Designing an antibody Fv against an RRM domain of Kluyveromyces lactis Multiple RNA-binding domain-containing protein 1

Target RRM domain: VSIFIKNLNFSTTSQQLTEKFKPFNGFVVAQVKTKPDPKQPGKTLSMGFGFAEFKTKEQANAVISAMEGTILDGHKLQLKLSHR

Starting Fv, with heavy chain (HC) and light chain (LC) each numbered sequentially: VH: EVQLQQSGAELVKPGASVKISCKASGYDITEYPMNWVKQSRGKSLEWIGYIFAEYDDENYNQRFKGKATLTVDKSSSTAYIQLNSLTSEDSAVYYCARMSDYQTYAMAYWGQGTSVTVSS VL: DIVMTQTTSSLSASLGDRVTISCRASQDISNYLNWYQQKPDGTVKLLLYYAKDLQSGVPSRFSGSGSGTDYSLTISNLEPEDIATYYCQQGYDLPLTFGGGTKLEIK

Co-folded model of the target and the binder:
């Protein structure tokens, strides 16, 4: 079950996202989505969103309840269930 | 090369509906959100909303809730806007525009625009 | 809603000139300000994003400045192809909003 996470600071990395969500029960993986940087070949830029996967819908909903509106790198997180 | 190709001009009567298409090529339409923007004759650009169908994320300008419905058909790589209960105030050019990211909300690629004329 | 104001609606200049187009936001938008060019035929393209960052493929004679509530687009060495209407757009908060536009004409 996937959680869509938006309003991420461009500086927020997949590692930071993982560390934030890993403590919750049922955590599988978290990742910031990226795009190619047209100004620096071989480099990527954050798209300002990402996802975190959990084993069950109940676990994902608990995470959303706990994390919605919390601050990461100065930005207020917005979370919702996704049917990825 | 990223391209957004919109359907042709529409002439419609008040009370009707219209559906405008925006065919994406040069990228996977599911990888970026798609905005829709309205421009009435001689006026500024007005944001209607965006849809990111891959993640079920949609946001509408409150002024267009009930007026506009945004959809994406992944299999045809086409985004759509449906406009309902048309009045003369809906006469405008409508653009699709690909959103670059959720931080800047910049629209890097635009369709050519679709003219909708509502006349009785 | 964040109101974007471009006080100058029309601006006339000569080829080779340096022109500056202003945009003011009704609140601090932390450089989340994008600039667009709309040609007379209706074609729209992104020029600058995040106030100052040049979009790929845009000539370096276009530049952005400002912060907080006050932003500017500068076109140096004006060329005939720069005849267009220029719009600012904030990307700080939804709904996304545009300025009223500044139409640039060549004398």
């Amino acid at each position: 079950v996937s959680i869509f996470i938006k309003n991420l600071n461009f500086s927020t990395t997949s590692q930071q996202l993982t560390e934030k969500f890993k403590p919750f029960n049922g955590f599988v993986v978290a990742q910031v989505k990226t795009k190619p940087d047209p100004k620096q070949p071989g480099k990527t830029l954050s798209m300002g969103f990402g996802f975190a996967e959990f084993k069950t819908k109940e676990q994902a909903n608990a995470v959303i309840s706990a994390m919605e509106g919390t601050i990461l790198d100065g930005h207020k997180l917005q979370l919702k269930l996704s049917h990825r | 090369e990223v391209q957004l190709q919109q359907s042709g001009a529409e002439l419609v009567k008040p009370g009707a509906s219209v559906k405008i298409s925006c065919k994406a090529s040069g990228y996977d339409i599911t990888e970026y959100p798609m905005n829709w923007v309205k421009q009435s004759r001689g006026k500024s650009l007005e944001w209607i909303g965006y849809i990111f169908a891959e993640y079920d994320d949609e946001n509408y300008n409150q002024r267009f809730k009930g007026k506009a419905t945004l959809t994406v058909d992944k299999s045809s790589s086409t985004a759509y806007i449906q406009l309902n209960s048309l009045t003369s105030e809906d006469s405008a050019v409508y653009y699709c525009a690909r959103m670059s990211d959720y931080q800047t909300y910049a629209m890097a690629y635009w369709g050519q625009g679709t003219s909708v004329t509502v006349s009785s | 809603d964040i109101v974007m104001t471009q006080t100058t609606s029309s601006l006339s200049a000569s080829l080779g000139d340096r022109v500056t187009i202003s945009c003011r936001a009704s609140q601090d938008i932390s450089n989340y300000l994008n600039w667009y060019q709309q040609k007379p035929d209706g074609t729209v393209k992104l020029l600058l994003y995040y106030a100052k960052d040049l979009q790929s493929g845009v000539p370096s004679r276009f530049s952005g400045s400002g912060s907080g509530t006050d932003y500017s687009l500068t076109i140096s060495n004006l060329e005939p192809e720069d005849i267009a209407t220029y719009y600012c757009q904030q990307g700080y908060d939804l709904p996304l909003t545009f300025g009223g536009g500044t139409k640039l004409e060549i004398k």

All structures and binding effects here, however plausible, are computed rather than measured.

The first mutant is HC Y50A/S100Y. HC Y50 hydrogen-bonds to target K6, and the backbone of HC S100 to target K35. The mutant is predicted to hold the target less firmly than the starting design, which remains the incumbent. Y100 keeps the backbone bond and leans against K35, but A50 loses K6, and HC Y32, Y55 and Y102 each shed a contact. Either replacement could be responsible.

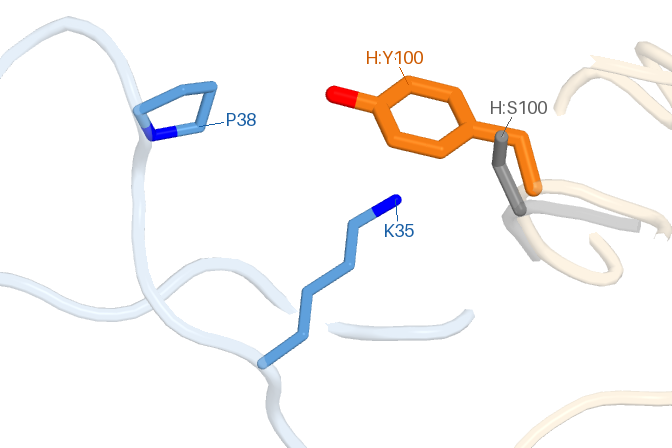
HC S100Y near target K35 and P38, with the old side chain gray, the new one orange and target residues blue. In every panel, a dashed line is a polar contact in that particular model; the discussion ignores those that don't recur across predictions.

HC D101G removes an aspartate that rests against target F10 and M47 and forms a salt bridge with K35. The predicted hold is looser than the incumbent's. The mutant cannot be placed with confidence, but glycine plausibly costs packing and charge pairing while making CDR-H3 more flexible.

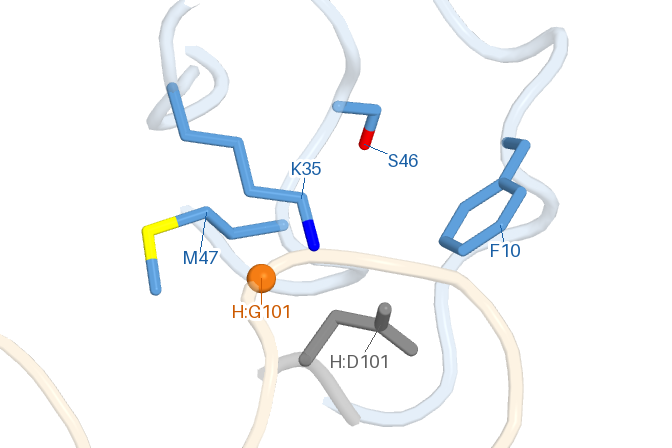
HC D101G laid onto the incumbent's pose, with target F10, K35 and M47.

HC S100D puts an acid where serine's backbone bonds to target K35. A loss in affinity is expected. D100 forms a salt bridge with K35, but the backbone bond disappears, as do contacts from HC Y32 to target K35 and from HC Y102 to target G48. The charge pair apparently does not repay the disturbance.

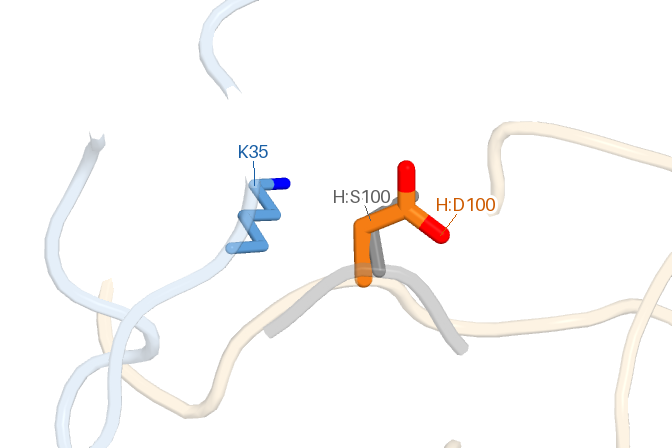
HC S100D with target K35.

HC Y55N/Y102N replaces two aromatics. HC Y55 lies against target F4, F49 and R84, while HC Y102 touches F4, K6, G48 and F49 and bonds backbone to backbone with M47. Predicted binding is severely impaired. No reliable pose emerges, and the two effects cannot be separated, but small polar amides are probably poor cover for the target's exposed phenylalanines.

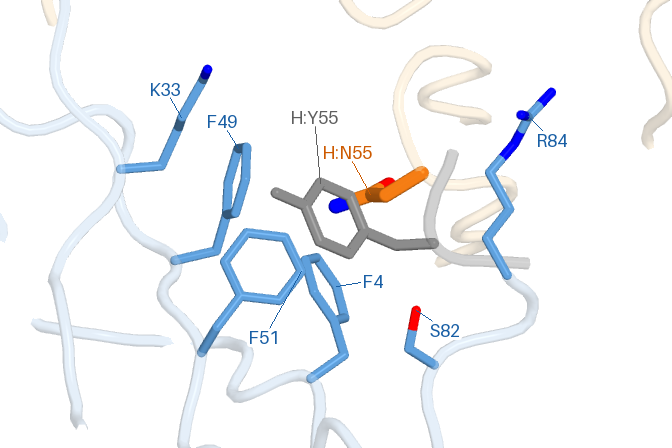
HC Y55N with target F4, F49, F51 and R84.

HC S100H/Y102F alters the serine bonded to target K35 and the tyrosine lying on F4, K6, G48 and F49. This mutant is modelled as holding less firmly. Its pose is uncertain, so the cause could be the bulkier histidine, the missing tyrosine hydroxyl or both.

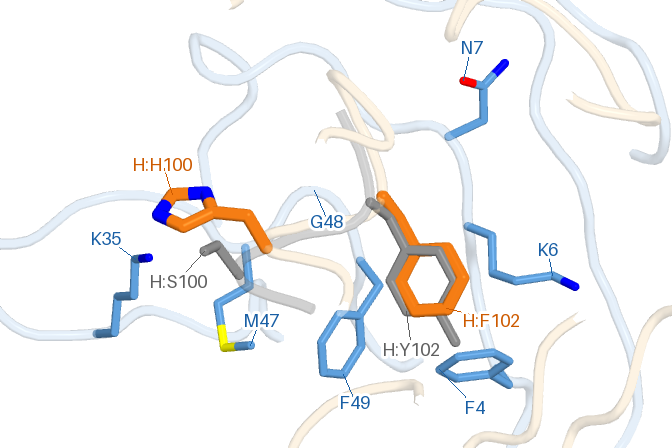
HC S100H/Y102F with target F4, K6, K35 and F49.

LC D53S/L54I changes CDR-L2, where D53 grazes target K39 and the backbone of L54 hydrogen-bonds to it. The computed hold is about as firm as before, and the incumbent stays. S53 makes no lasting contact and I54 only brushes K39, suggesting that this peripheral bond contributes little.

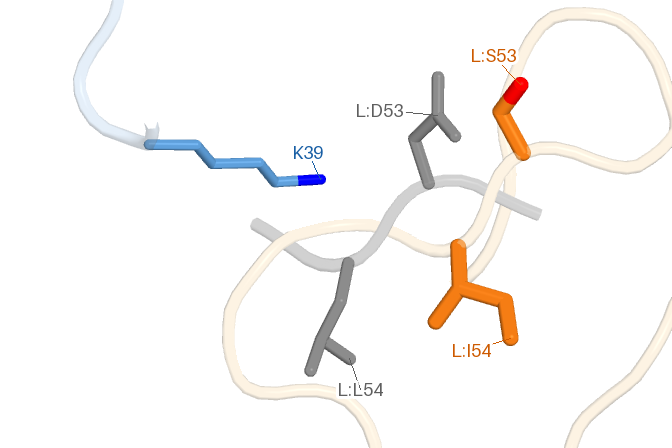
LC D53S/L54I with target K39.

HC Y55W enlarges the ring that meets target F4, F49 and R84. The prediction is a gain in affinity, making this the incumbent. Tryptophan keeps all three contacts and also reaches F51 and S82. Its broader face probably buries more of the aromatic patch on the target's sheet.

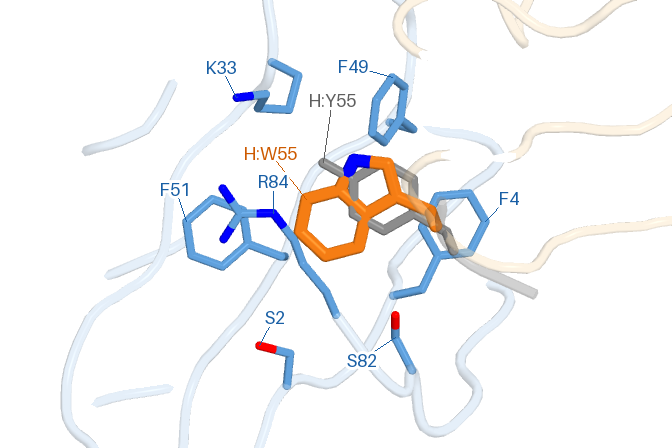
HC Y55W with target F4, F49, F51, S82 and R84.

The next mutant combines HC Y50S with LC S56A. HC Y50 hydrogen-bonds to target K6, whereas LC S56 only skims target K39. Predicted binding is impaired. Neither new residue keeps a steady contact. The lost K6 bond is the likelier cause, since serine has a hydroxyl but lacks tyrosine's reach, though neither replacement is tested alone.

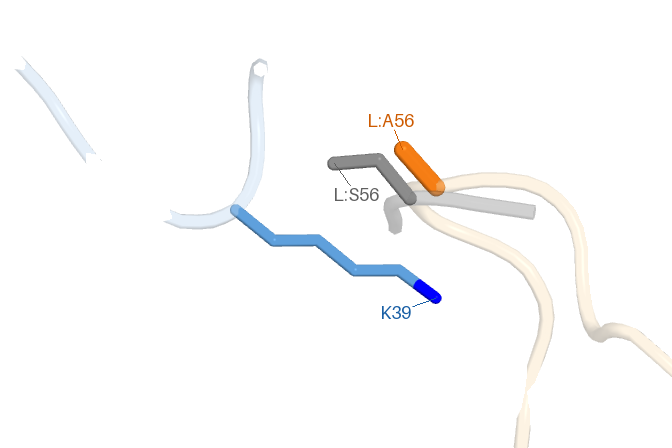
LC S56A with target K39.

HC S100Y now appears alone, on the W55 incumbent, replacing the serine whose backbone bonds to target K35. The binder is predicted to grip less firmly. Tyrosine preserves that bond and adds packing on K35, so the contacts do not explain the loss. Taken with the aspartate and histidine mutants, it suggests that the loop prefers a small residue here.

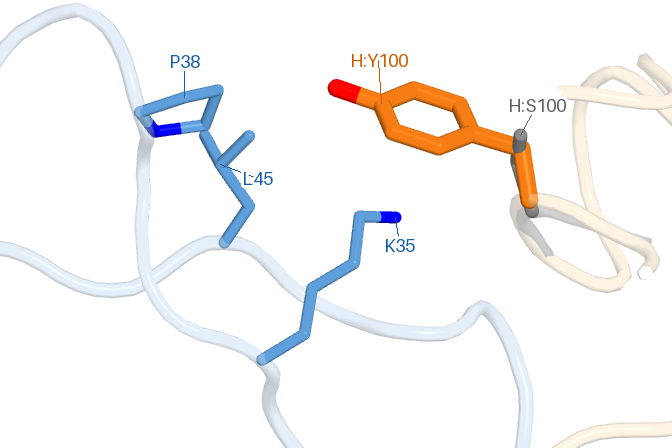
HC S100Y with target K35, P38 and L45.

HC D57S removes an aspartate that touches target F4 and K80 and forms salt bridges with both K6 and K80. The modelled hold is far looser than the incumbent's. No dependable pose is found. A short neutral side chain cannot balance two lysines, which suggests that this carboxylate is an anchor.

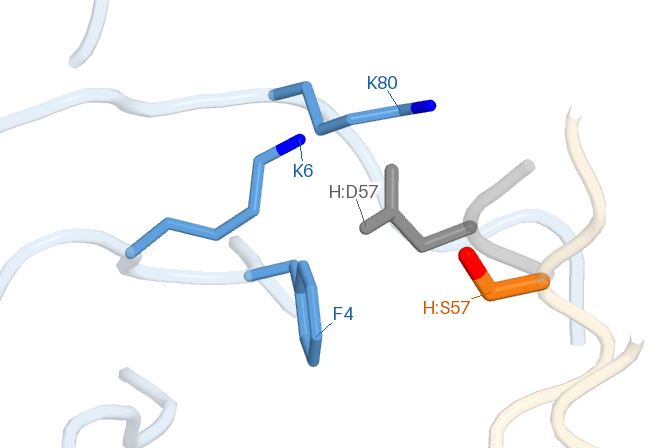
HC D57S with target F4, K6 and K80.

HC W55Y/Q103K undoes the tryptophan lying on target F4, F49, F51, S82 and R84, and replaces a glutamine that touches N9, F10 and H75 and bonds to the F10 backbone. A large loss in affinity is predicted. The pose is unresolved. The reversal alone would merely restore the starting design, so K103 probably adds harm, perhaps by bringing positive charge to a lysine-rich surface.

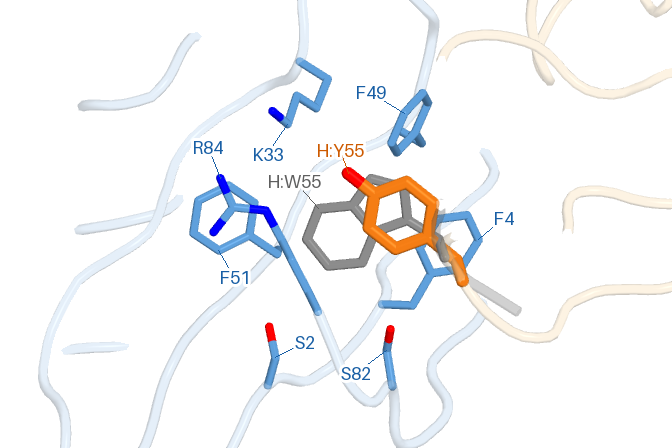
HC W55Y with target F4, F49, F51 and R84.

HC Q103S shortens that same glutamine beside target N9, F10 and H75. Predicted binding is improved, and the mutant becomes the incumbent. Serine stays against F10 and hydrogen-bonds to the backbone of target L8. HC Y105 gains packing and a hydrogen bond with target N7, while HC W55 trades S82 for K33 and HC F52 leaves F4. The shorter side chain may let CDR-H3 settle closer to this target loop.

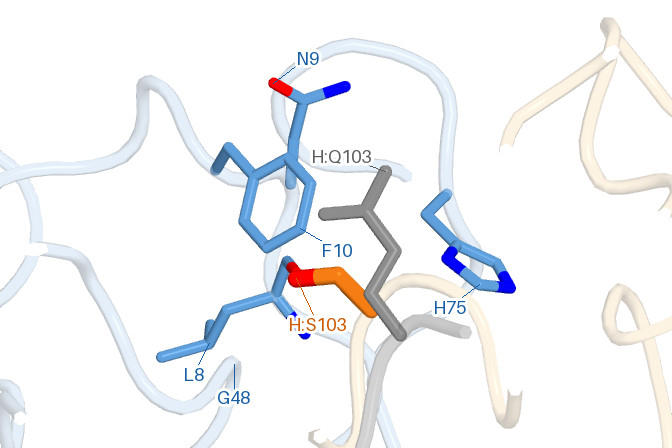
HC Q103S with target L8, N9, F10 and H75.

LC Y32Q/L94Q introduces two glutamines. LC Y32 hydrogen-bonds to target N9 and H75 and rests on H75, while LC L94 hardly reaches target Q78. The computed hold is firmer, so both replacements pass into the incumbent. Q32 bonds to N7 while staying against H75, and Q94 bonds to Q78. HC Y105 switches its hydrogen bond from N7 to Q78, LC S30 bonds to the target G74 backbone, and LC Y92 lets go of H75. Amides can both donate and accept hydrogen bonds, which likely suits this polar edge, although the credit belongs to the pair.

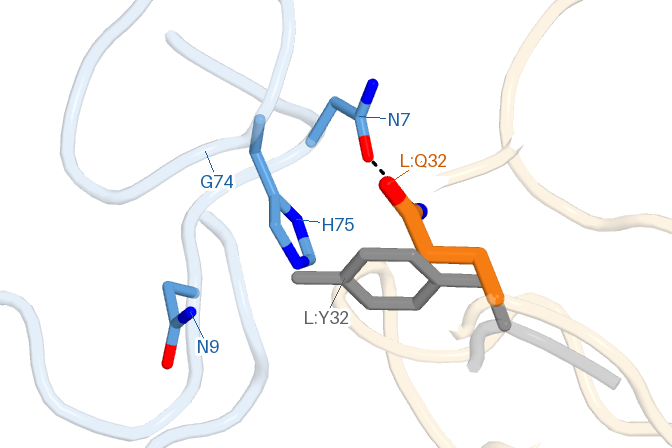
LC Y32Q with target N7, N9, G74 and H75.

LC Q32H/Q94L revisits both positions, where Q32 engages target N7 and H75 and Q94 engages Q78. Affinity is expected to fall relative to the incumbent. H32 touches and bonds to H75 but gives up N7, and L94 finds no steady partner. HC Y105 loses N7 and Q78, and the backbone of HC E54 loses target R84. HC D101 regains a K35 salt bridge and HC W55 regains S82, apparently too little to offset the broken network.

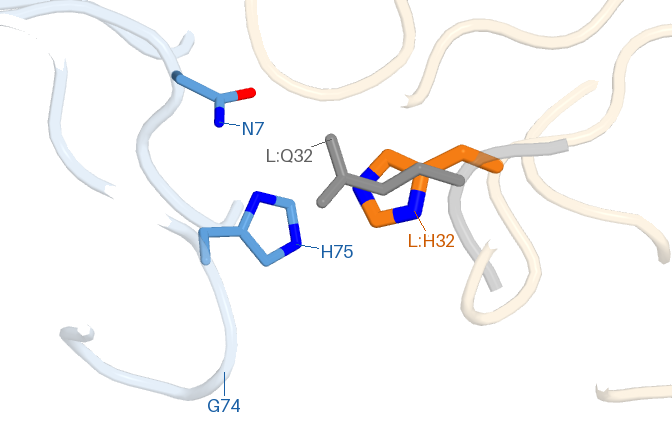
LC Q32H with target N7, G74 and H75.

HC D101K reverses the charge of a residue that, in the incumbent, rests on target F10 and M47 without bridging to K35. Predicted binding is greatly impaired, and the incumbent stands. With no trustworthy pose the reason is tentative, but a long cation may crowd the site and repel nearby K35. Since glycine also loses ground, aspartate probably offers both fit and suitable charge.

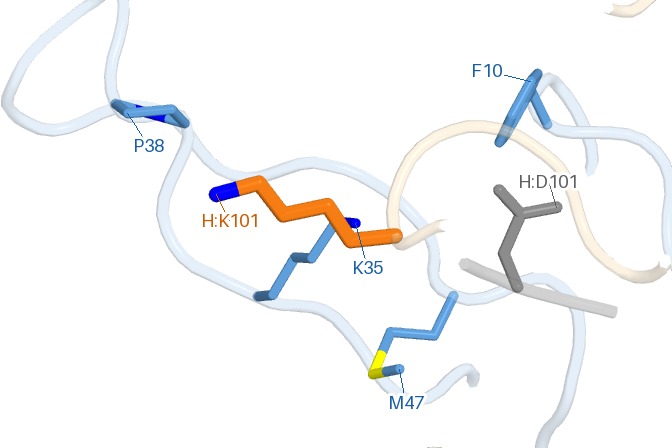
HC D101K laid onto the incumbent's pose, with target F10, K35 and M47.

The best design overall carries HC Y55W/Q103S and LC Y32Q/L94Q. Its interface is modelled with confidence, and it is predicted to bind far better than the starting design.

Its sequence is: VH: EVQLQQSGAELVKPGASVKISCKASGYDITEYPMNWVKQSRGKSLEWIGYIFAEWDDENYNQRFKGKATLTVDKSSSTAYIQLNSLTSEDSAVYYCARMSDYSTYAMAYWGQGTSVTVSS VL: DIVMTQTTSSLSASLGDRVTISCRASQDISNQLNWYQQKPDGTVKLLLYYAKDLQSGVPSRFSGSGSGTDYSLTISNLEPEDIATYYCQQGYDQPLTFGGGTKLEIK

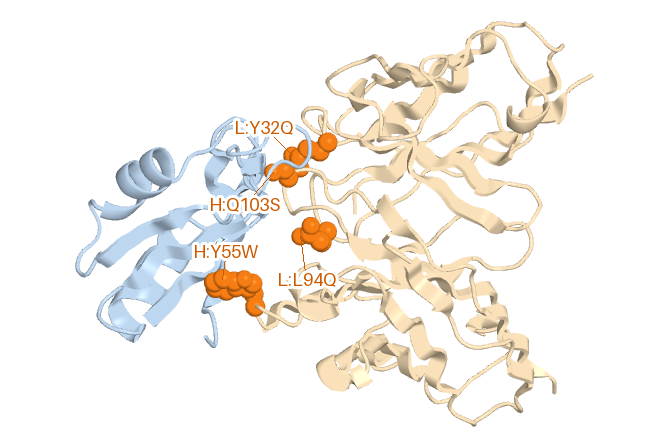
The whole final complex, with the target pale blue, the binder pale orange and side chains that differ from the start as orange spheres.

The predictions favor broad aromatic cover for target F4, F49 and F51, best supplied here by tryptophan at HC 55 alongside HC Y102 and F52. They favor aspartate at HC 57 between target K6 and K80, and probably tyrosine at HC 50 to reach K6. In CDR-H3 they favor serine at 100, aspartate at 101 against target F10 and M47, and serine at 103 for the backbone of target L8 and F10. Target N7, H75 and Q78 appear to want polar partners, provided by LC Q32 and Q94 together with HC Y105, whereas the CDR-L2 contact with target K39 seems dispensable.

The changes to avoid, by these predictions, are shrinking the two central aromatics together, neutralizing HC D57, enlarging HC S100, removing the side chain of HC D101, and placing lysine at HC 101 or, probably, HC 103. An added contact or salt bridge does not by itself mean stronger predicted binding.